Student: The target is a Sorangium protein containing an AMP-activated protein kinase glycogen-binding domain, and the binder is a 92-residue minibinder.

The target sequence, possibly a single domain: MKRIKLKLHSDEYHLSAVGFLFEAPAPAADPEGVKPFSIRNTVFPEFDLEPGNYVFRFRIRNGSGKFQLFAFDPKTNQSTRAEYDTASGADGLTFRFTVAP

The starting binder: LSNARHLDIDLETADSVQLYENRRPYFYDVELGGHDFDIQVLEVGGRYRPYVRDADDEESTEFRQIGPDYDRDTFLATLRALSAADLLAYLQ

Here is the predicted structure of the unmutated complex.
């Protein structure tokens, strides 16, 4: 199990993301780790995650424009980064990352 | 009593996207009783699991679950009966 930090970066200070973190592939049963949360520029949720593939399905609140999401493994200094733009609707916003063994 | 303080949830107009075959998240921005709430609902295998967060809480990332998983009709009836006071009680 690894400690993973999720970070959001946006020029709009109050922009935040709310969503669900899922294991991938999605099991038929609801895994205990499926919980909603929010992310902001200054507030980073941290998770103890087993190695595997993950999906954060989200929408943006309190802002618009370009933003980035990061999943950090601080022990290895590895990160997954994706860039987004709210110019289109909330539809299809997903952030995929892998937790290495 | 129907006053402005009951949750008004509609699955057909919600902002939602099917993520995986049997999982669909729904997102609601709700103002109720002078409070702003984030409501998120996870649909899994025809069942609905609702969550609430105080949208004005800048210190926490967490949501709280509103009761158990529900079937569709029970889910709609239950959520539509909730007041701001009920939601605040889930948040402690």
């Amino acid at each position: 199990m690894k400690r993973i930090k999720l970070k959001l970066h946006s020029d709009e200070y109050h922009l935040s993301a709310v969503g669900f973190l899922f294991e991938a592939p999605a099991p038929a049963a609801d895994p205990e780790g499926v919980k909603p949360f929010s992310i902001r520029n200054t507030v980073f949720p941290e998770f103890d995650l087993e190695p595997g593939n993950y999906v954060f399905r989200f929408r943006i609140r309190n802002g618009s424009g370009k933003f980035q999401l990061f999943a950090f493994d601080p022990k290895t200094n590895q990160s997954t980064r994706a860039e987004y733009d709210t110019a289109s609707g909330a539809d299809g916003l997903t952030f995929r990352f892998t937790v290495a063994p | 009593l129907s006053n402005a303080r009951h949750l008004d949830i509609d699955l057909e107009t919600a902002d939602s996207v099917q993520l995986y075959e049997n999982r669909r998240p729904y997102f609601y921005d709700v103002e109720l009783g002078g409070h702003d709430f984030d409501i998120q609902v996870l649909e899994v295998g025809g069942r609905y699991r609702p969550y609430v967060r105080d949208a004005d809480d800048e210190e926490s990332t967490e949501f709280r679950q509103i009761g158990p998983d529900y079937d569709r009709d029970t889910f709609l009836a239950t959520l539509r009966a909730l007041s701001a006071a009920d939601l605040l009680a889930y948040l402690q």

Where do they meet?

Tutor: The binder's sheet lies against target strands bearing Val18, Phe20, Phe22, Arg57, Arg59 and Arg61, and reaches the loop beginning at Ala24. All structures and binding changes here are computational predictions, not observations. Each mutant carries edits to the binder and is compared with the parent sequence, the best design so far.

Student: What does N22D do? Asn22 sits in a loop without lasting target contact.

Tutor: It ties by the score, so the parent sequence stays. Asp22 finds no steady partner either, although a few contacts elsewhere drop away.

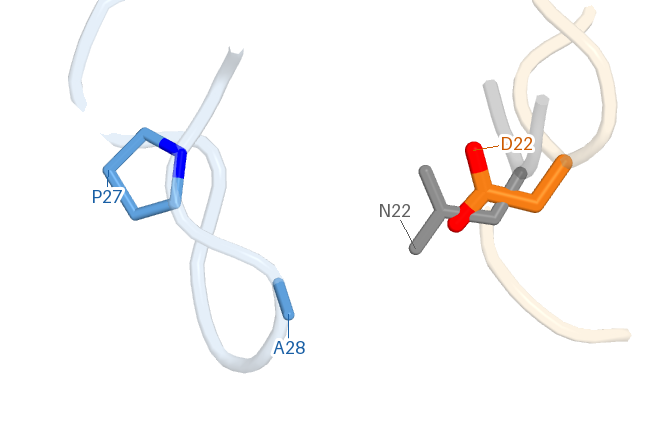
N22D near target Pro27 and Ala28, with the old side chain gray, the new one orange and target residues blue. These views use one predicted model apiece and draw its polar contacts as dashes; the text counts only contacts that most of the models share.

Student: And N3S+S16E? Loop residue Asn3 has no regular partner, while Ser16 in strand 1 grazes target Arg57.

Tutor: The pair is computed to be favorable and enters the parent sequence. Ser3 stays unengaged, Glu16 brushes target Arg59 and Leu93, and binder Leu42 gains target Val34. An acid may suit this arginine-rich patch, but neither edit can be credited alone.

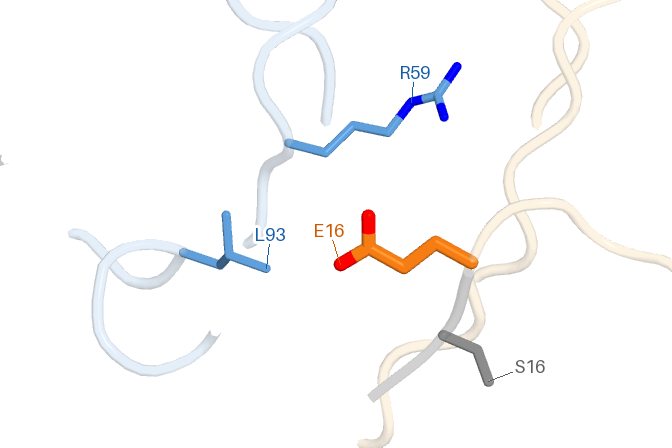
S16E with target Arg59 and Leu93.

Student: What about E21W+R53Y? Glu21 in strand 1 rests on target Pro25 and Ala26, hydrogen-bonding to the latter's backbone. Arg53 in strand 4 hydrogen-bonds to target Ser38.

Tutor: This mutant is far less likely to bind, by the model, and is dropped. No reliable placement emerges, so new contacts are unknown and the blame cannot be divided.

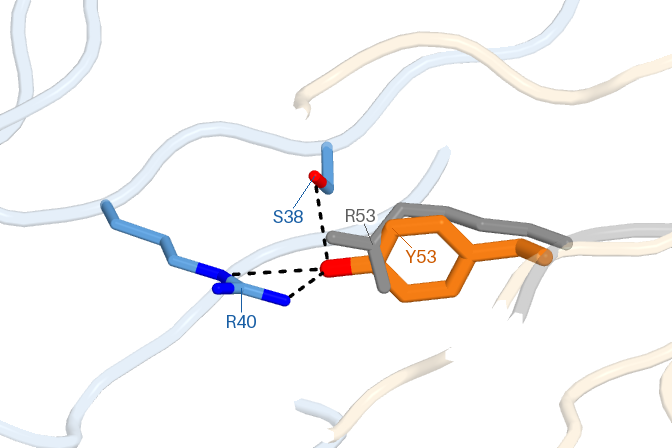
R53Y with target Ser38 and Arg40.

Student: How does L19Q fare? Leu19, in strand 1, has no persistent contact.

Tutor: It is neutral in silico and is not kept. Gln19 only skims target Arg57, probably too lightly to matter.

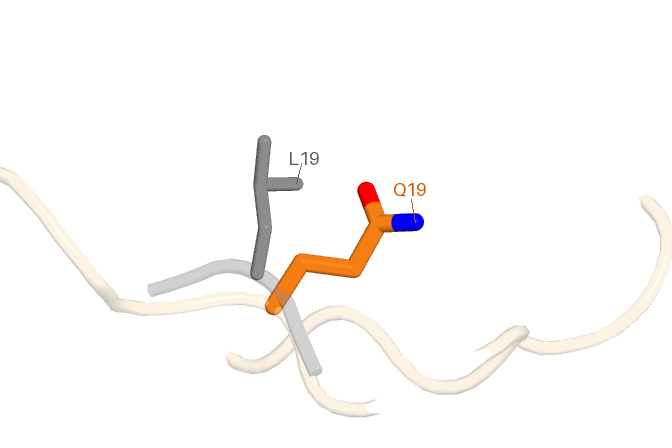
The binder's L19Q edit.

Student: And P25L, where strand 2 lies against target Phe20 and Phe22?

Tutor: It is far superior by the score and is carried forward. Leu25 touches the same rings, while binder Glu16 gains a salt bridge to target Arg59 and binder Tyr20 a hydrogen bond to target Glu23's backbone. Proline lacks a backbone NH and distorts sheets, so leucine may regularize the strand while remaining hydrophobic.

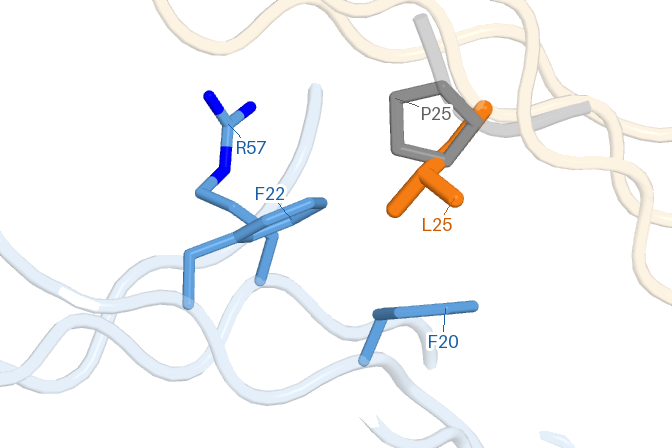
P25L with target Phe20, Phe22 and Arg57.

Student: What of R53I+F63Y? Arg53 touches target Ser38, near the like-charged Arg40. Loop residue Phe63 covers target Val18, Pro36 and Phe37.

Tutor: Predicted binding is about unchanged, and neither edit stays. Ile53 just reaches Ser38, and Tyr63 keeps Pro36 and Phe37 but loses Val18. Relief of charge repulsion might offset lost packing.

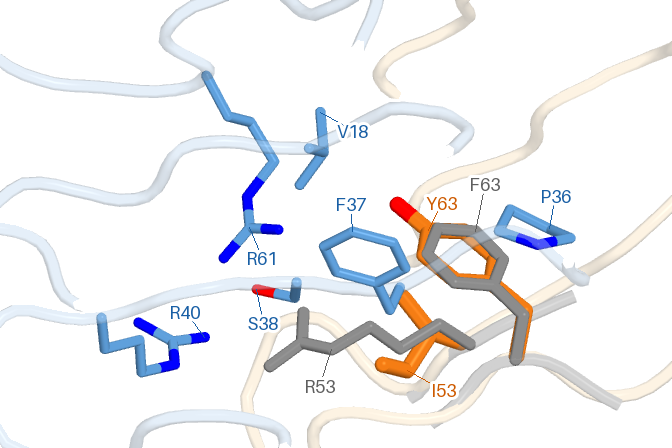
R53I+F63Y with target Val18, Pro36, Phe37, Ser38 and Arg40.

Student: Phe27 in strand 2 sits over target Val18, Gly19 and Arg59. What happens with F27M?

Tutor: The mutant underperforms in silico, so phenylalanine remains. Met27 retains only Arg59. A flexible chain probably covers the surface around the glycine less well than a flat ring.

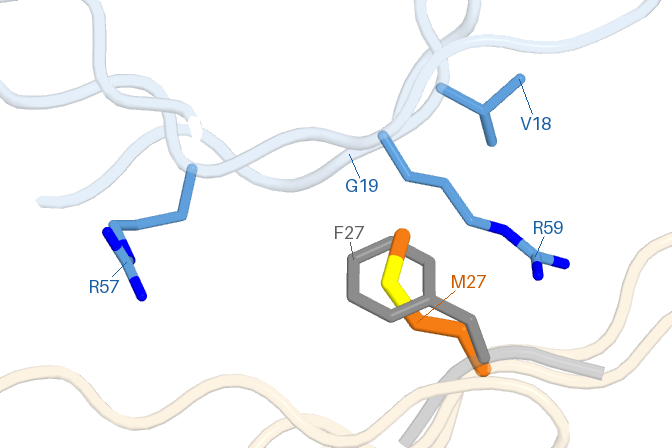
F27M with target Val18, Gly19, Arg57 and Arg59.

Student: And E21D, shortening the acid that meets target Pro25 and Ala26?

Tutor: It is expected to be a weaker binder and is set aside. Asp21 scarcely reaches Ala26 and loses the backbone hydrogen bond. With charge preserved, reach seems to matter.

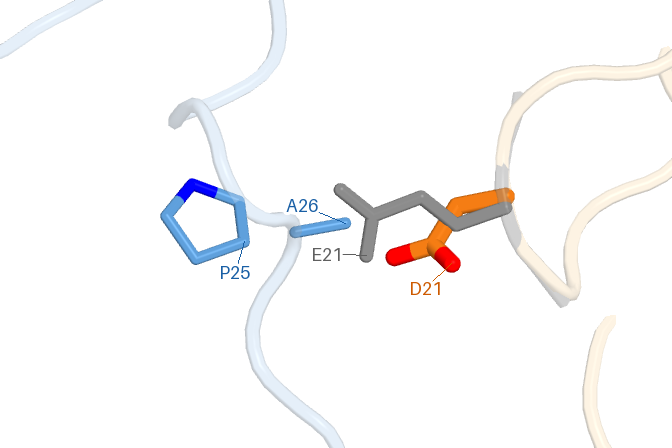
E21D with target Pro25 and Ala26.

Student: What about Y20R? In strand 1, Tyr20 contacts target Phe22, Ala24, Val55 and the Glu23 backbone.

Tutor: That is computed to be strongly unfavorable, so tyrosine stays. Arg20 merely grazes target Pro25, and binder Glu16 loses its salt bridge. This nonpolar patch likely prefers a ring to a charge.

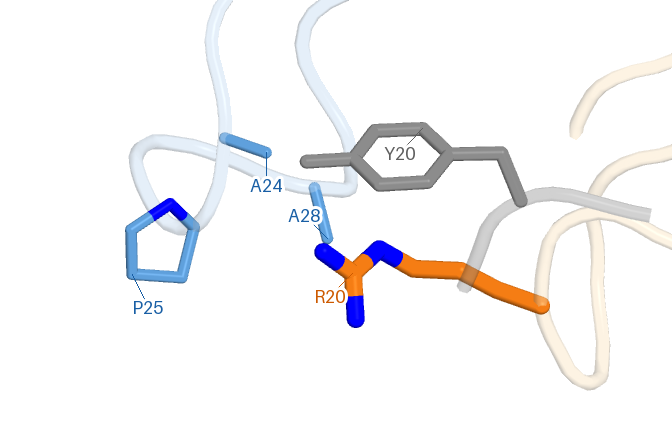
Y20R, with the old binder overlaid on the new pose, near target Ala24, Pro25 and Ala28.

Student: And S60P, at a loop residue in faint contact with target Ser38?

Tutor: By the score it is far inferior, and it is discarded. Pro60 touches Ser38 just as faintly, and binder Glu21 loses packing against target Ala26. The contacts explain little; proline may strain the loop.

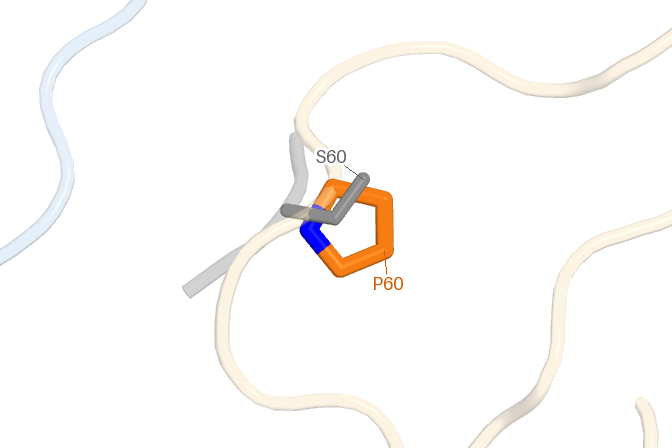
The binder's S60P edit.

Student: What does R23Y do? Arg23 in strand 2 touches target Phe22 and hydrogen-bonds to target Pro27's backbone.

Tutor: It outperforms in silico and joins the parent sequence. Tyr23 keeps both contacts, adds target Ala26, Pro31 and Val34, and hydrogen-bonds to target Asp30's backbone. Its ring plausibly fills the nonpolar bend while leaving a hydroxyl for bonding, outweighing some contacts lost by binder Tyr20.

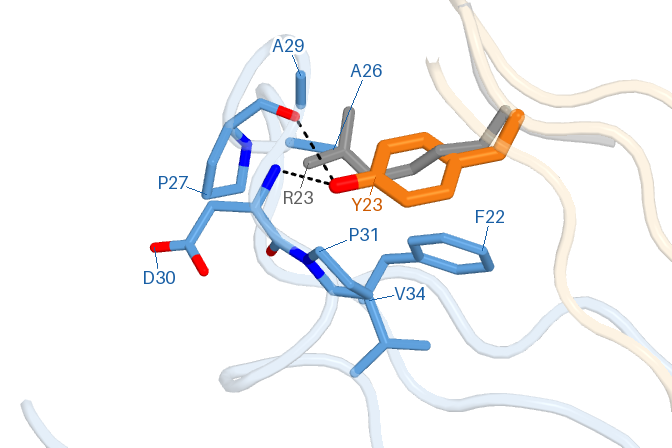
R23Y with target Phe22, Ala26, Pro27, Asp30, Pro31 and Val34.

Student: And L42K? Leu42 in strand 3 nestles among target Phe20, Phe22, Pro31 and Val34.

Tutor: Binding is much less likely, by the model, so leucine is retained. Lys42 keeps the phenylalanines and bonds to Pro31's backbone, but loses packing with Pro31 and Val34. Burying a charge probably costs more than that bond repays.

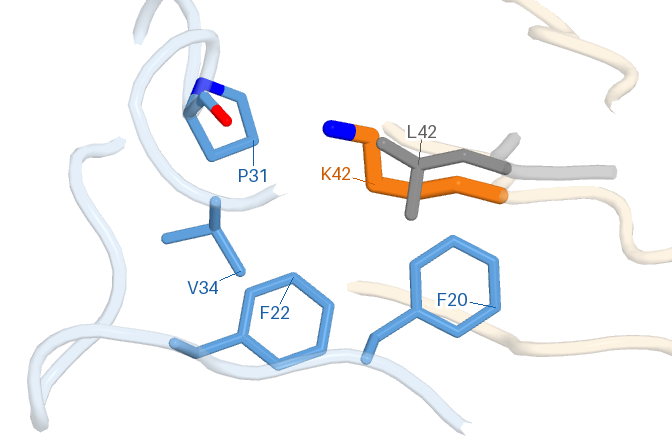
L42K with target Phe20, Phe22, Pro31 and Val34.

Student: How about R53F alone? Arg53 currently touches and hydrogen-bonds to target Ser38.

Tutor: It comes out level by the score and is not adopted. Phe53 keeps the packing without the bond, while the backbones of binder Asp57 and Ser60 gain bonds to target Arg40. Arginine seems replaceable here.

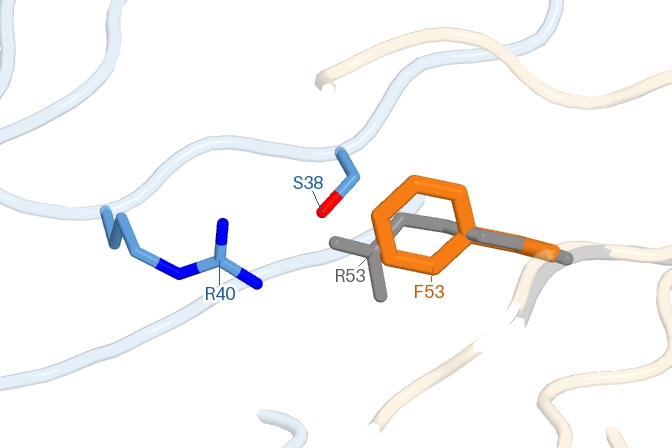
R53F with target Ser38 and Arg40.

Student: And Q40I? Gln40 in strand 3 lies across target Val18, Gly19 and Phe20, hydrogen-bonding to the glycine's backbone.

Tutor: A much weaker binder is expected, so glutamine stays. Ile40 keeps Val18 and Phe20 but loses Gly19. Its side chain cannot hydrogen-bond, which may leave a covered backbone group unsatisfied.

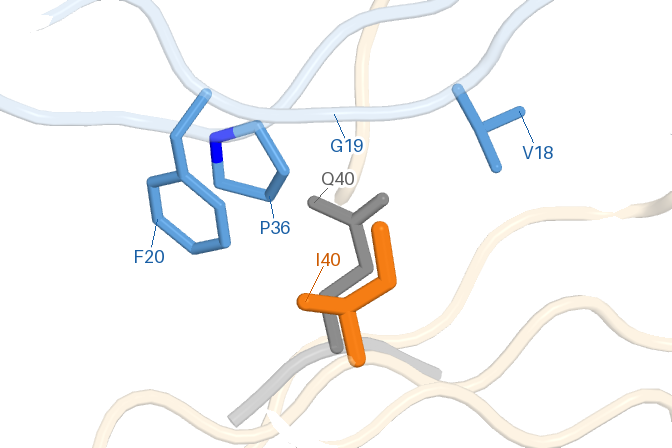
Q40I with target Val18, Gly19, Phe20 and Pro36.

Student: What about D29S+F63K? Asp29 in strand 2 forms salt bridges with target Arg59 and Arg61, and Phe63 covers target Val18, Pro36 and Phe37.

Tutor: The pair underperforms badly in silico and is dropped. Ser29 loses both bridges, while Lys63 loses Val18 and bonds to Phe37's backbone. Lost charge pairing, a charge on a nonpolar patch, or both could be responsible.

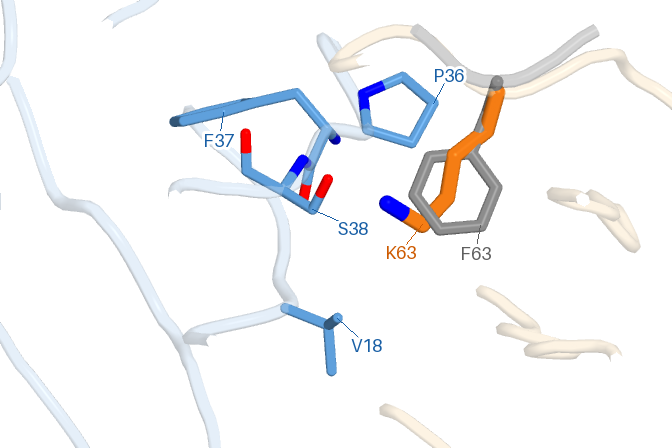
F63K with target Val18, Pro36, Phe37 and Ser38.

Student: And E21R, reversing the charge beside target Pro25 and Ala26?

Tutor: It is inferior by the score, so glutamate remains. Arg21 keeps only Pro25. As with aspartate, losing the Ala26 backbone bond is the likely cost.

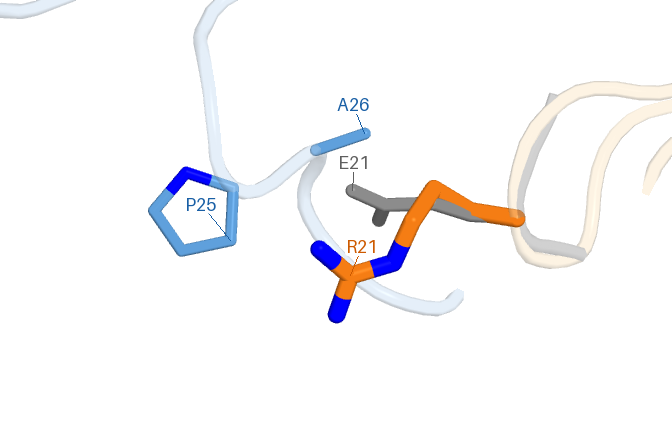
E21R with target Pro25 and Ala26.

Student: What of F27W? Phe27 now contacts target Val18, Gly19, Phe20 and Arg59.

Tutor: The edit is computed to be highly unfavorable and is not kept. Trp27 holds only Arg59, and binder Gln18 and Gln40 lose their bonds to the target backbone. The larger ring may not fit.

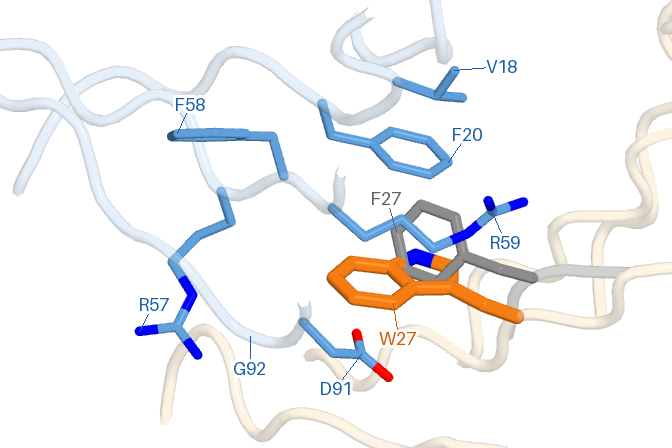
F27W with target Val18, Phe20, Arg57, Phe58 and Arg59.

Student: And F37Y? The binder's Phe37, in strand 3, brushes target Arg61.

Tutor: Binding is about equally likely, by the model, and the parent sequence stands. Tyr37 has no lasting contact, suggesting a peripheral position.

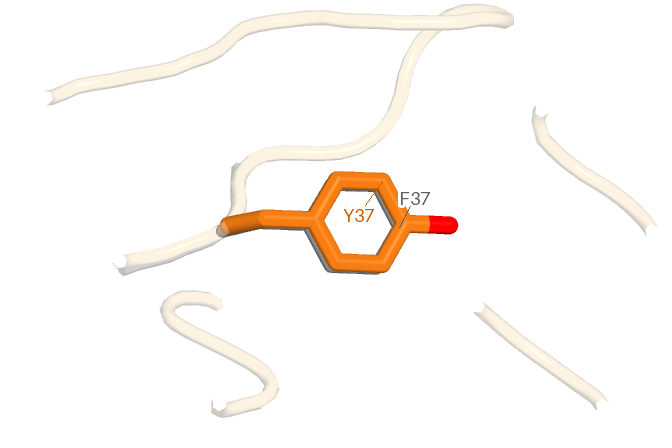
The binder's F37Y edit.

Student: What does F27N do, replacing the ring over target Val18, Gly19, Phe20 and Arg59?

Tutor: It is expected to be a far weaker binder and is rejected. Asn27 keeps only Arg59, and binder Gln18 and Gln40 again lose their backbone bonds. A small polar group apparently cannot supply the ring's coverage.

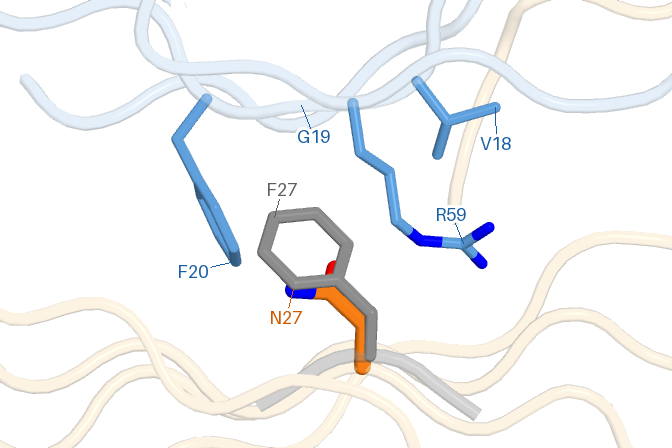
F27N with target Val18, Gly19, Phe20 and Arg59.

Student: Which design is best overall?

Tutor: The one carrying N3S+S16E+R23Y+P25L. It is far superior to the start by the score, with a confidently predicted interface.

Its sequence: LSSARHLDIDLETADEVQLYENYRLYFYDVELGGHDFDIQVLEVGGRYRPYVRDADDEESTEFRQIGPDYDRDTFLATLRALSAADLLAYLQ

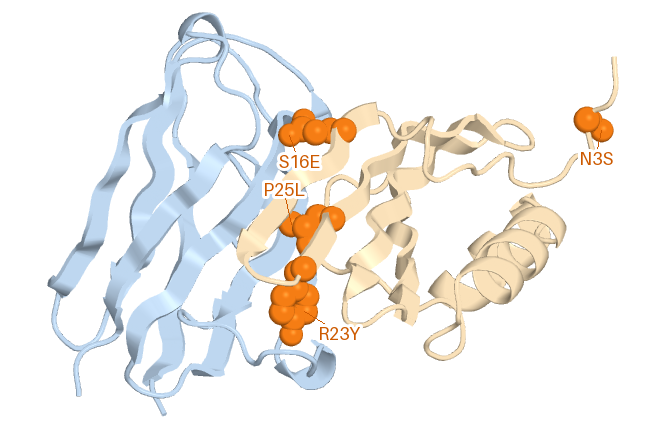
The final complex, with the target pale blue, the binder pale orange and side chains differing from the start as orange spheres.

Student: So what does this target want from a binder?

Tutor: The predictions favor a hydrophobic center, with binder Leu25 and Leu42 on target Phe20 and Phe22. Around it they favor binder Tyr20 against target Val55, binder Tyr23 in the target's loop, and binder Phe27 over target Val18 and Gly19.

They also favor polar side chains that reach the target backbone: binder Glu21 to Ala26, and binder Gln40 to Gly19. Binder Glu16, Asp29 and Asp38 pair with the target's arginines, and binder Phe63 covers target Pro36, though their separate contributions are not isolated.

Binder positions 19, 22, 37 and 53 appear more tolerant. The predictions argue against positive charge at 20 or 42, aspartate or arginine at 21, isoleucine at 40, proline at 60, and anything bulkier, more flexible or more polar than phenylalanine at 27.